Side-chain swaps in a minibinder against a Roadblock/LAMTOR2 domain-containing protein

The target is a Roadblock/LAMTOR2 domain-containing protein.

Target sequence: MNPSSRVPTDIATEAASTLAEYLELSLDKGKSLILVRTQGGNSNVYLGEPGEPDAELKRCAALQNSVVDAMLEATRSGLNELVIEGQTYRFVRTFAQVAEHGAVVFTPA

Starting binder sequence: MRVRIEISSPNGTETKEVELKSEEELKELVRKIFKEKFNPKLAEEFIEEMKGAIIAKFISKGNKLVIEILN

Co-folded model of the target and the binder:
């Protein structure tokens, strides 16, 4: 297994489970899930809307970038439909600017 | 390749279709749009986001860019 060019199996499983949990939270709160990479190998997870002022975004977690990379490997820009642990999740992946950074946004469809 | 470009702002939405000769022409067009209307530092990240996509969206404050491959 070459970890520099592919996602290890246990990271892919963690990424799928993590994405499902945050999509459930996103549904419960009626907000989008926003992931912003930081310096140090992690990404911050926010709930909010990408067009809102940065101060309105609520940080709810940090994820290792390897997990985020695996989420991106398992999804595509635009509409997604994934079955994770027997549940079907429909969501849209978009890109946004948050402060000075690019952000991946997942929005339940 | 035929591409639809939508640029939205609080002042309104512009939409146009262009015929491009290659993916490289699309990338240069995106770089130009980011340089003129968005944060130029994010152009390459959005170009990467567009890979394999039929439609890709970029959102920044009250502005939006949509790139759709029509082929």
């Amino acid at each position: 297994m070459n970890p520099s060019s592919r996602v290890p199996t246990d990271i892919a499983t963690e990424a799928a489970s993590t994405l499902a949990e945050y999509l459930e939270l996103s549904l419960d709160k009626g907000k989008s899930l926003i992931l912003v990479r930081t310096q140090g190998g992690n990404s911050n997870v926010y709930l909010g809307e990408p067009g809102e002022p940065d101060a309105e975004l609520k940080r709810c977690a940090a994820l290792q970038n390897s997990v985020v990379d695996a989420m991106l490997e398992a999804t595509r820009s635009g509409l997604n439909e994934l079955v994770i642990e027997g549940q079907t999740y429909r969501f849209v992946r978009t890109f946004a600017q948050v402060a000075e950074h690019g952000a991946v946004v997942f929005t339940p469809a | 390749m035929r591409v639809r470009i939508e640029i939205s702002s609080p002042n309104g939405t512009e939409t146009k279709e262009v015929e491009l000769k290659s993916e490289e022409e699309l990338k240069e067009l995106v770089r130009k749009i980011f340089k003129e209307k968005f944060n130029p530092k994010l152009a390459e990240e959005f170009i990467e986001e567009m890979k394999g996509a039929i439609i890709a969206k970029f959102i920044s404050k009250g502005n939006k860019l949509v790139i759709e491959i029509l082929n």

Nothing here has been tested in the laboratory, and both the structures and the effects on binding are computed predictions.

Round 1 changes the binder's Ser60 to Arg. In the starting design, which serves as the first reference, this strand 3 serine hydrogen-bonds to target Gln97. The swap is predicted to diminish binding and is dropped. Arginine keeps the hydrogen bond, and both it and binder Asn39 now lie against Gln97, so the contacts do not explain the loss.

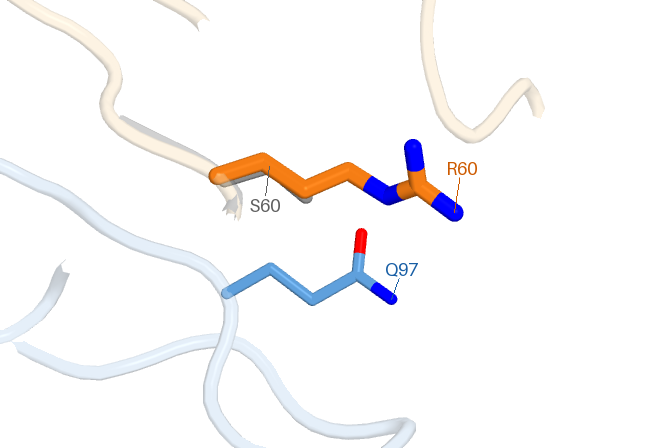
Ser60 to Arg beside target Gln97, with the old side chain in gray, the new one in orange and the target in blue. Dashes in these pictures mark polar contacts in a single prediction; the description keeps to bonds found in a majority of the models.

Round 2 swaps Asn39 to Tyr in a binder loop that only grazes target Gln97 and Glu100. Predicted binding is about the same, and the reference stands. The ring makes fuller contact with both residues, which suggests that covering these polar side chains is worth little.

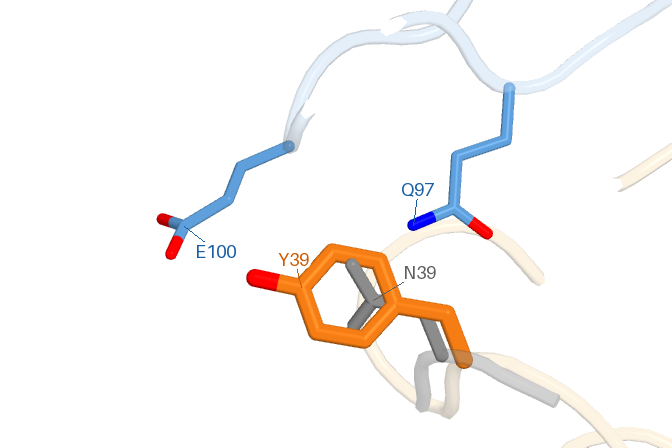
Asn39 to Tyr, with target Gln97 and Glu100.

In round 3, the swap is Ala56 to Gly on binder strand 3, where alanine lightly brushes target Ser77. The variant comes out behind in the prediction and is set aside. The faint contact persists, so the cost may lie in glycine's flexibility, which tends to destabilize a strand.

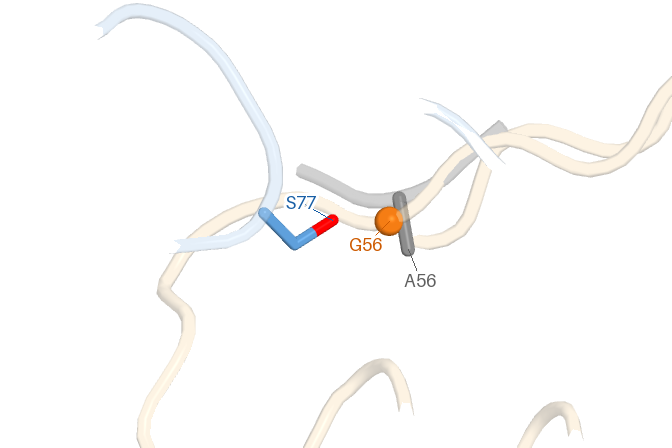
Ala56 to Gly, next to target Ser77.

Round 4 combines Leu42 to Asn, Glu49 to Trp and Ile59 to Tyr. On binder helix 2, Leu42 rests against target Gln97, His101 and Gly102, while Glu49 hydrogen-bonds to target Ser77, touches Phe95 and forms a salt bridge with Arg93. Binder Ile59, on strand 3, meets target Pro50 and shares backbone hydrogen bonds with Phe95 and Gln97. The modelled interface deteriorates sharply, and none of the swaps is kept. The binder can no longer be placed reliably. Losing a hydrophobic contact or crowding the helix could be responsible, but the effects cannot be separated.

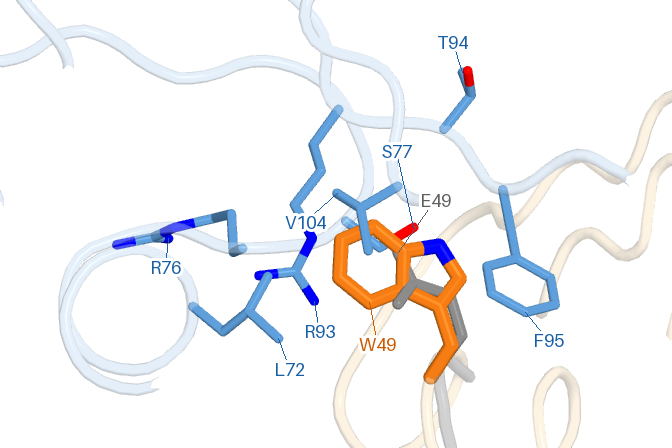
Glu49 to Trp, overlaid on the reference pose, with target Leu72, Arg76, Ser77, Arg93, Thr94, Phe95 and Val104.

Round 5 takes Glu45 to Tyr, at a position on binder helix 2 that leans on target Phe95. This variant is expected to be a much weaker binder and is discarded. Its position on the target becomes uncertain, possibly because a bulky ring does not fit between the helix and Phe95.

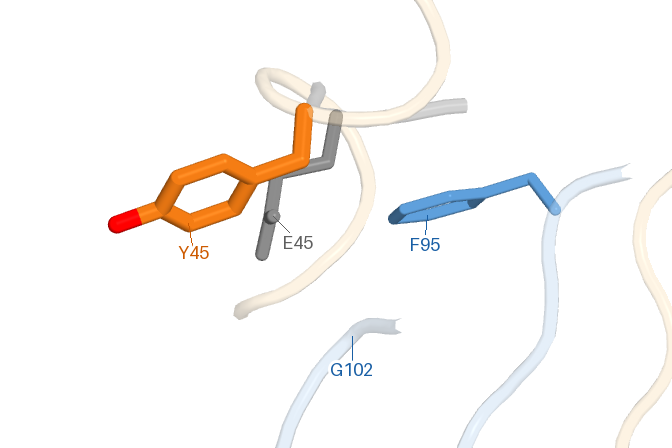
Glu45 to Tyr, with target Phe95 and Gly102.

Round 6 makes three binder swaps: Glu49 to Val, Phe58 to Leu and Ile59 to Thr. The glutamate contacts target Ser77, Arg93 and Phe95, the strand 3 phenylalanine lies across target Phe95, Ala96 and Gln97, and the isoleucine pairs with that same target strand. The combination falls far behind in the prediction, leaving the reference in place. No dependable bound arrangement emerges. Smaller side chains may leave Phe95 poorly covered, although no single swap can be blamed.

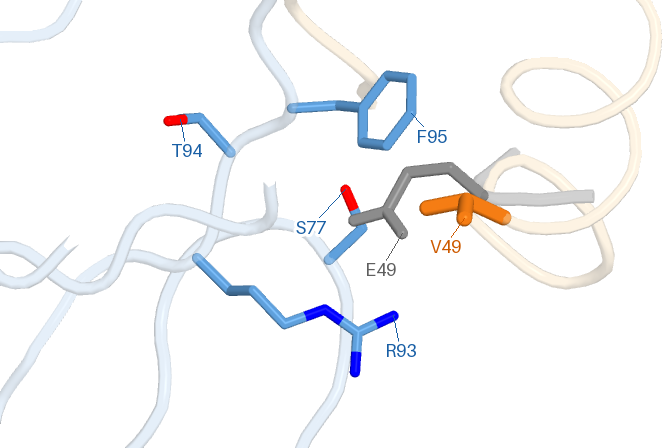
Glu49 to Val, overlaid on the reference pose, with target Ser77, Arg93, Thr94 and Phe95.

Round 7 changes Lys61 to Ser in a binder loop that just reaches target Gly51. The modelled interface is about as good as before, and lysine stays. Serine has no persistent partner, and binder Ile59 loses touch with target Pro50, so contacts at this edge appear dispensable.

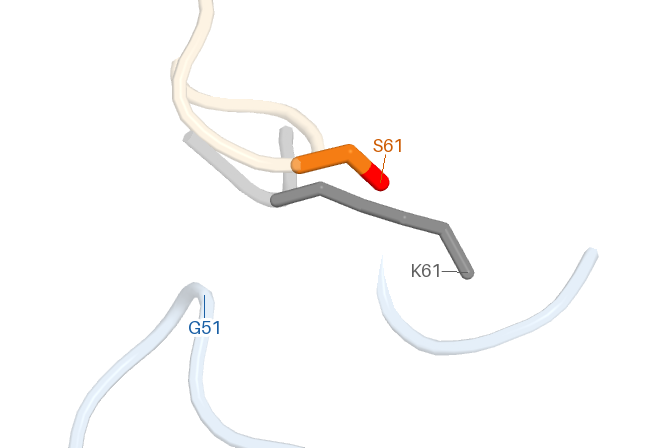
Lys61 to Ser, near target Gly51.

Round 8 alters binder strand 3 with Ala56 to Gly, Phe58 to Leu and Ile59 to Glu. The alanine skims target Ser77, and the other two run alongside target Phe95 through Gln97. Together the swaps are predicted to diminish binding greatly, and they are rejected. There is no trustworthy pose from which to read contacts. Glycine is already unfavorable alone, and removing the ring or adding a charge may compound its effect.

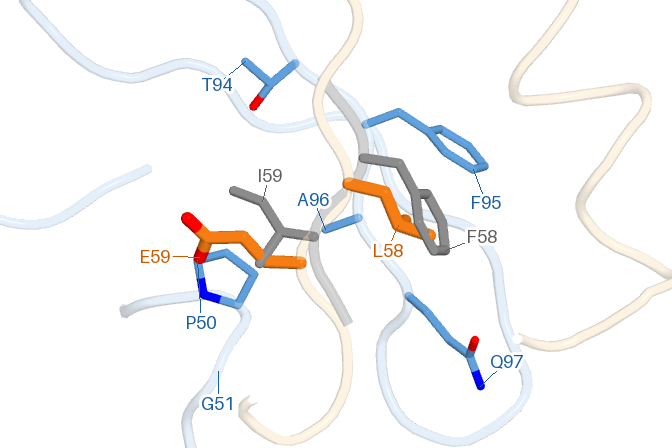
Ile59 to Glu and Phe58 to Leu, with target Pro50, Gly51 and Thr94 through Gln97.

Round 9 swaps binder Ile59 to Phe, replacing the side chain that touches target Pro50. The variant comes out level in the prediction and is not adopted. Phenylalanine keeps that contact and the backbone bonds to target Phe95 and Gln97, and also reaches Thr94 and Ala96. The position seems to have room for a ring while contributing mainly through its backbone.

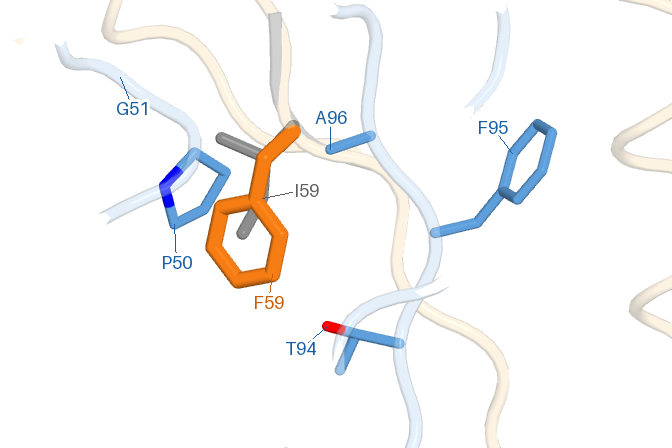
Ile59 to Phe, with target Pro50, Gly51, Thr94, Phe95 and Ala96.

Round 10 joins Glu45 to Leu, Lys57 to His and Phe58 to Met in one variant. Binder Glu45 and Phe58 both touch target Phe95, while Lys57, on binder strand 3, bonds to the Phe95 backbone and rests on target Thr94. A much weaker binder is expected, so the reference is retained. The model cannot settle on a placement. Every variant lacking Phe58 has fared this way, which suggests that its ring matters, though it is never changed alone.

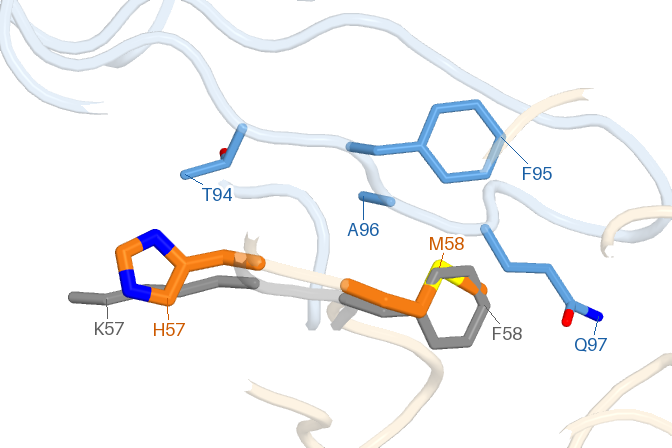
Phe58 to Met and Lys57 to His, with target Thr94 through Gln97.

Round 11 changes binder Lys57 to Glu, at the position that touches target Thr94 and pairs with the Phe95 backbone. The swap is predicted to boost binding, and this variant becomes the reference. Glutamate preserves both contacts, and binder Ile55 gains a backbone hydrogen bond to target Ser77. Removing a positive charge may help the strand settle against a site that includes target Arg76 and Arg93.

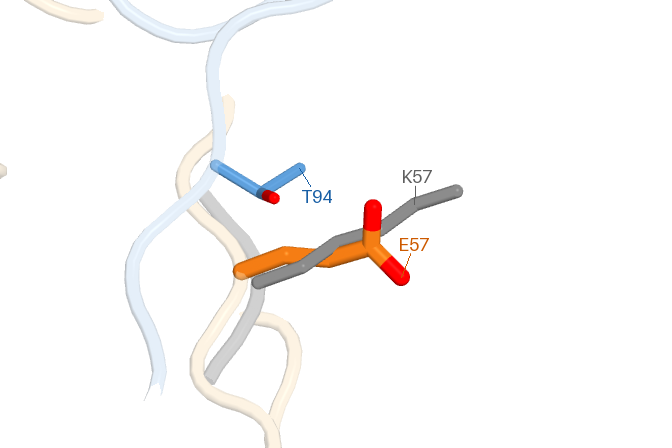
Lys57 to Glu, beside target Thr94.

Round 12 takes binder Ala56 to Tyr, where the methyl-bearing residue makes only glancing contact with target Ser77. The modelled interface deteriorates severely, and alanine remains. Tyrosine and binder Ala53 both press against Ser77, but the backbone bond from binder Ile55 to that serine disappears. The large ring probably displaces this end of the strand.

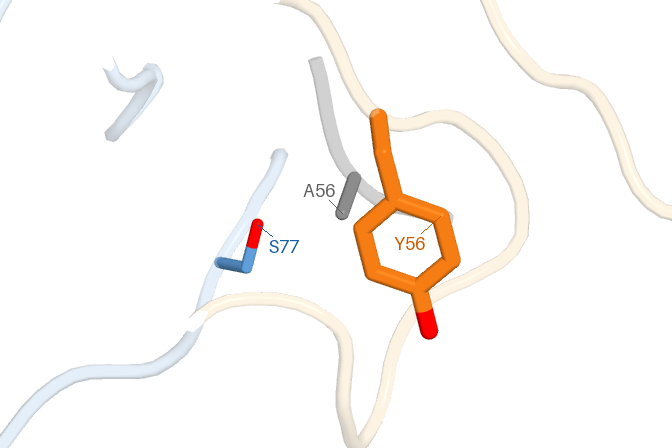
Ala56 to Tyr, next to target Ser77.

Round 13 combines Glu49 to His, Ala56 to Ser and Ile59 to Tyr in the binder. In the reference, the glutamate forms a salt bridge with target Arg93 and touches Phe95, the alanine grazes target Ser77, and the isoleucine meets target Pro50. The variant comes out ahead in the prediction, and all three swaps join Glu57 in the new reference.

His49 gives up the salt bridge but fits against target Ser77, Arg93, Thr94 and Phe95, with a hydrogen bond to Ser77 and a backbone hydrogen bond to Arg93. Binder Ser56 also bonds to Ser77, and binder Ala53 moves against it. Tyr59 keeps the strand pairing and touches target Thr94 instead of Pro50. The polar network around Ser77 is a plausible source of the gain, but no swap is isolated.

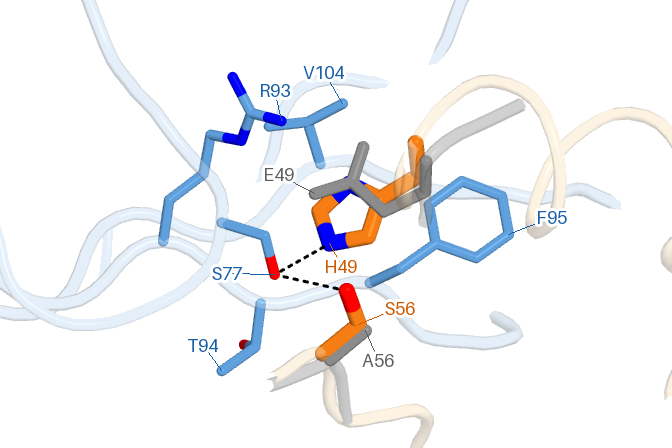
Glu49 to His and Ala56 to Ser, with target Ser77, Arg93, Thr94, Phe95 and Val104.

Round 14 swaps Phe46 to Leu on binder helix 2, where the ring sits against target Phe95. The result is expected to be a weaker binder, so phenylalanine stays. Leucine still reaches Phe95, but a smaller aliphatic group probably matches that aromatic surface less well.

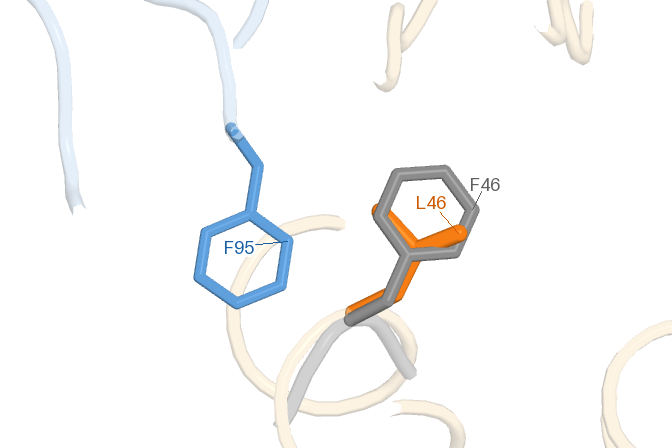
Phe46 to Leu, beside target Phe95.

Round 15 changes Ala53 to Gly in a binder loop that now rests on target Ser77. The modelled interface improves, and the swap is carried into the reference. Glycine makes only slight contact with Ser77, so added packing is not the explanation. It may relieve crowding or allow a backbone turn that alanine disfavors.

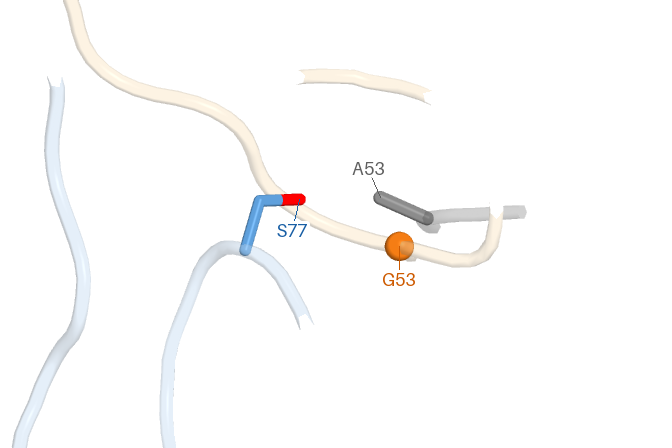
Ala53 to Gly, near target Ser77.

In round 16, binder Glu45 to Asp shortens a side chain that touches target Phe95. Predicted binding hardly moves, and glutamate is retained. Aspartate keeps the contact, suggesting that either acid fits where tyrosine does not.

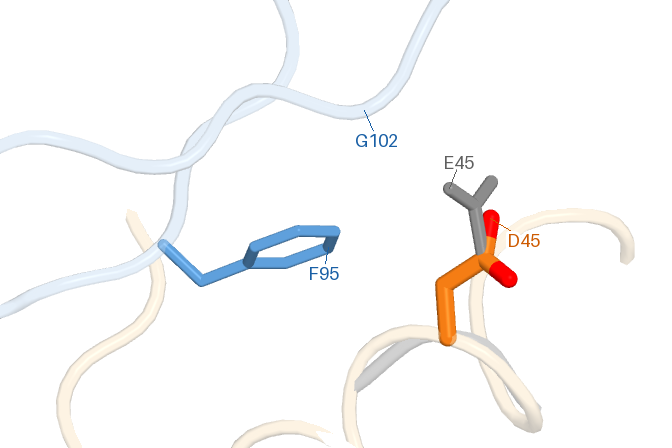
Glu45 to Asp, with target Phe95 and Gly102.

Round 17 takes binder Glu57 to Ser, at the position lying on target Thr94 and bonded to the Phe95 backbone. The two designs are roughly tied in the prediction, and the reference holds. Serine maintains both contacts, while binder His49 shifts its packing from target Ser77, Arg93 and Thr94 to Leu72 and Val104. Since a neutral residue does as well, the gain in round 11 probably owes more to losing lysine than to adding a negative charge.

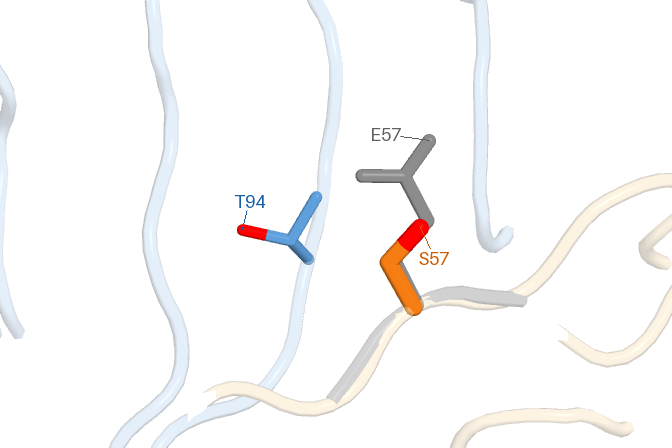
Glu57 to Ser, beside target Thr94.

Round 18 swaps binder His49 to Phe, replacing the ring nestled among target Ser77, Arg93, Thr94 and Phe95. This is predicted to diminish binding, and histidine is kept. Phenylalanine retains those contacts, including the backbone bond to Arg93, and adds target Val104. The contacts alone do not account for the loss, but this partly polar pocket may prefer a smaller, polar ring.

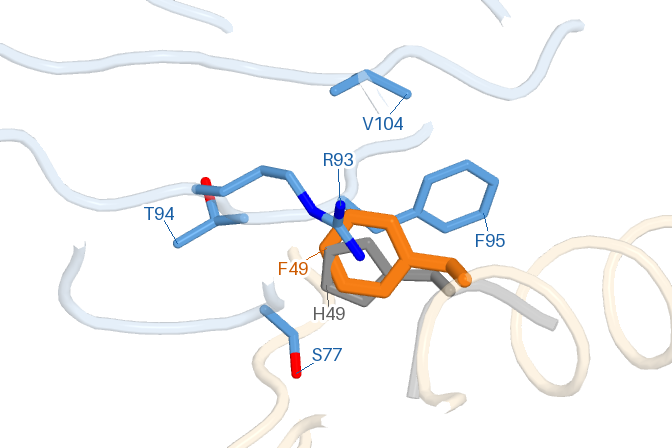
His49 to Phe, with target Ser77, Arg93, Thr94, Phe95 and Val104.

Round 19 changes Ile55 to Thr on binder strand 3, where the backbone now hydrogen-bonds to that of target Gly78. Expected binding is essentially unchanged, and isoleucine stays. Threonine keeps the bond and adds a backbone hydrogen bond to target Ser77, consistent with a position that depends little on its side chain.

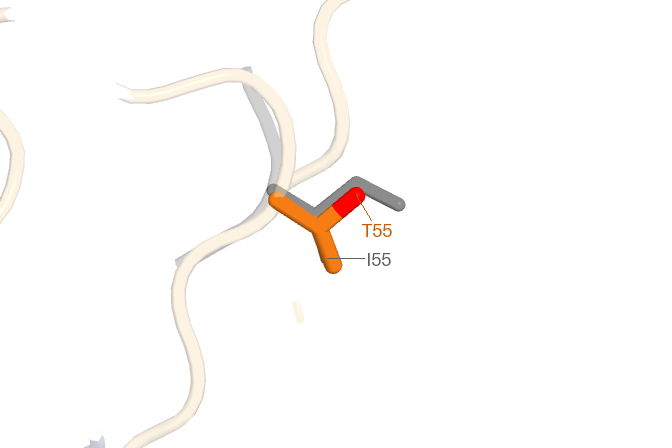
Ile55 to Thr in the binder.

The best design is the reference set in round 15, which carries Glu49 to His, Ala53 to Gly, Ala56 to Ser, Lys57 to Glu and Ile59 to Tyr. It is expected to be a much stronger binder than the starting design, and its interface is modelled with confidence.

Final binder sequence: MRVRIEISSPNGTETKEVELKSEEELKELVRKIFKEKFNPKLAEEFIEHMKGGIISEFYSKGNKLVIEILN

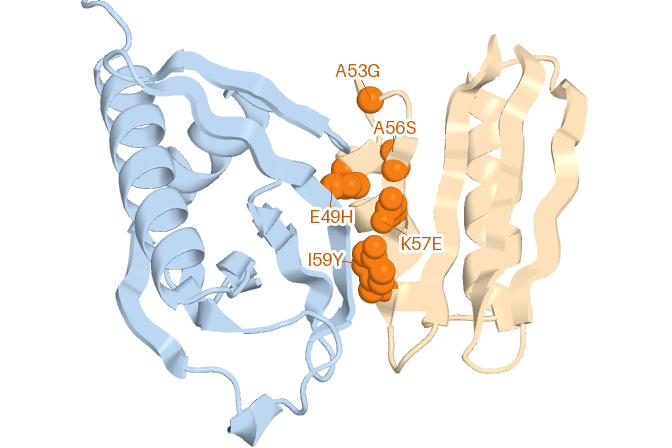
The whole final complex, with the target in pale blue, the binder in pale orange and side chains that differ from the start as orange spheres.

The predictions favor a binder that pairs a strand with the target and surrounds target Phe95 with side chains. Binder positions 57 and 59 supply backbone bonds to target Phe95 and Gln97, and position 55 to target Gly78. Their side chains have some latitude: Ile or Thr at 55, Glu or Ser in preference to Lys at 57, and Ile or an aromatic ring at 59. Around Phe95, the favored binder has Phe46, Phe58 and an acid at 45, with Leu42 covering target Gln97, His101 and Gly102. The evidence for Leu42 and Phe58 comes only from combined swaps.

Near target Ser77 and Arg93, the predictions favor compact or polar binder residues: His49 and Ser56, which arrive together, and Gly53 in the loop. They disfavor Tyr at binder positions 45 and 56, Gly within the strand at 56, Leu at 46, Phe at 49 and Arg in place of Ser60. Extra contact from a larger side chain is not by itself enough to improve predicted binding to this target.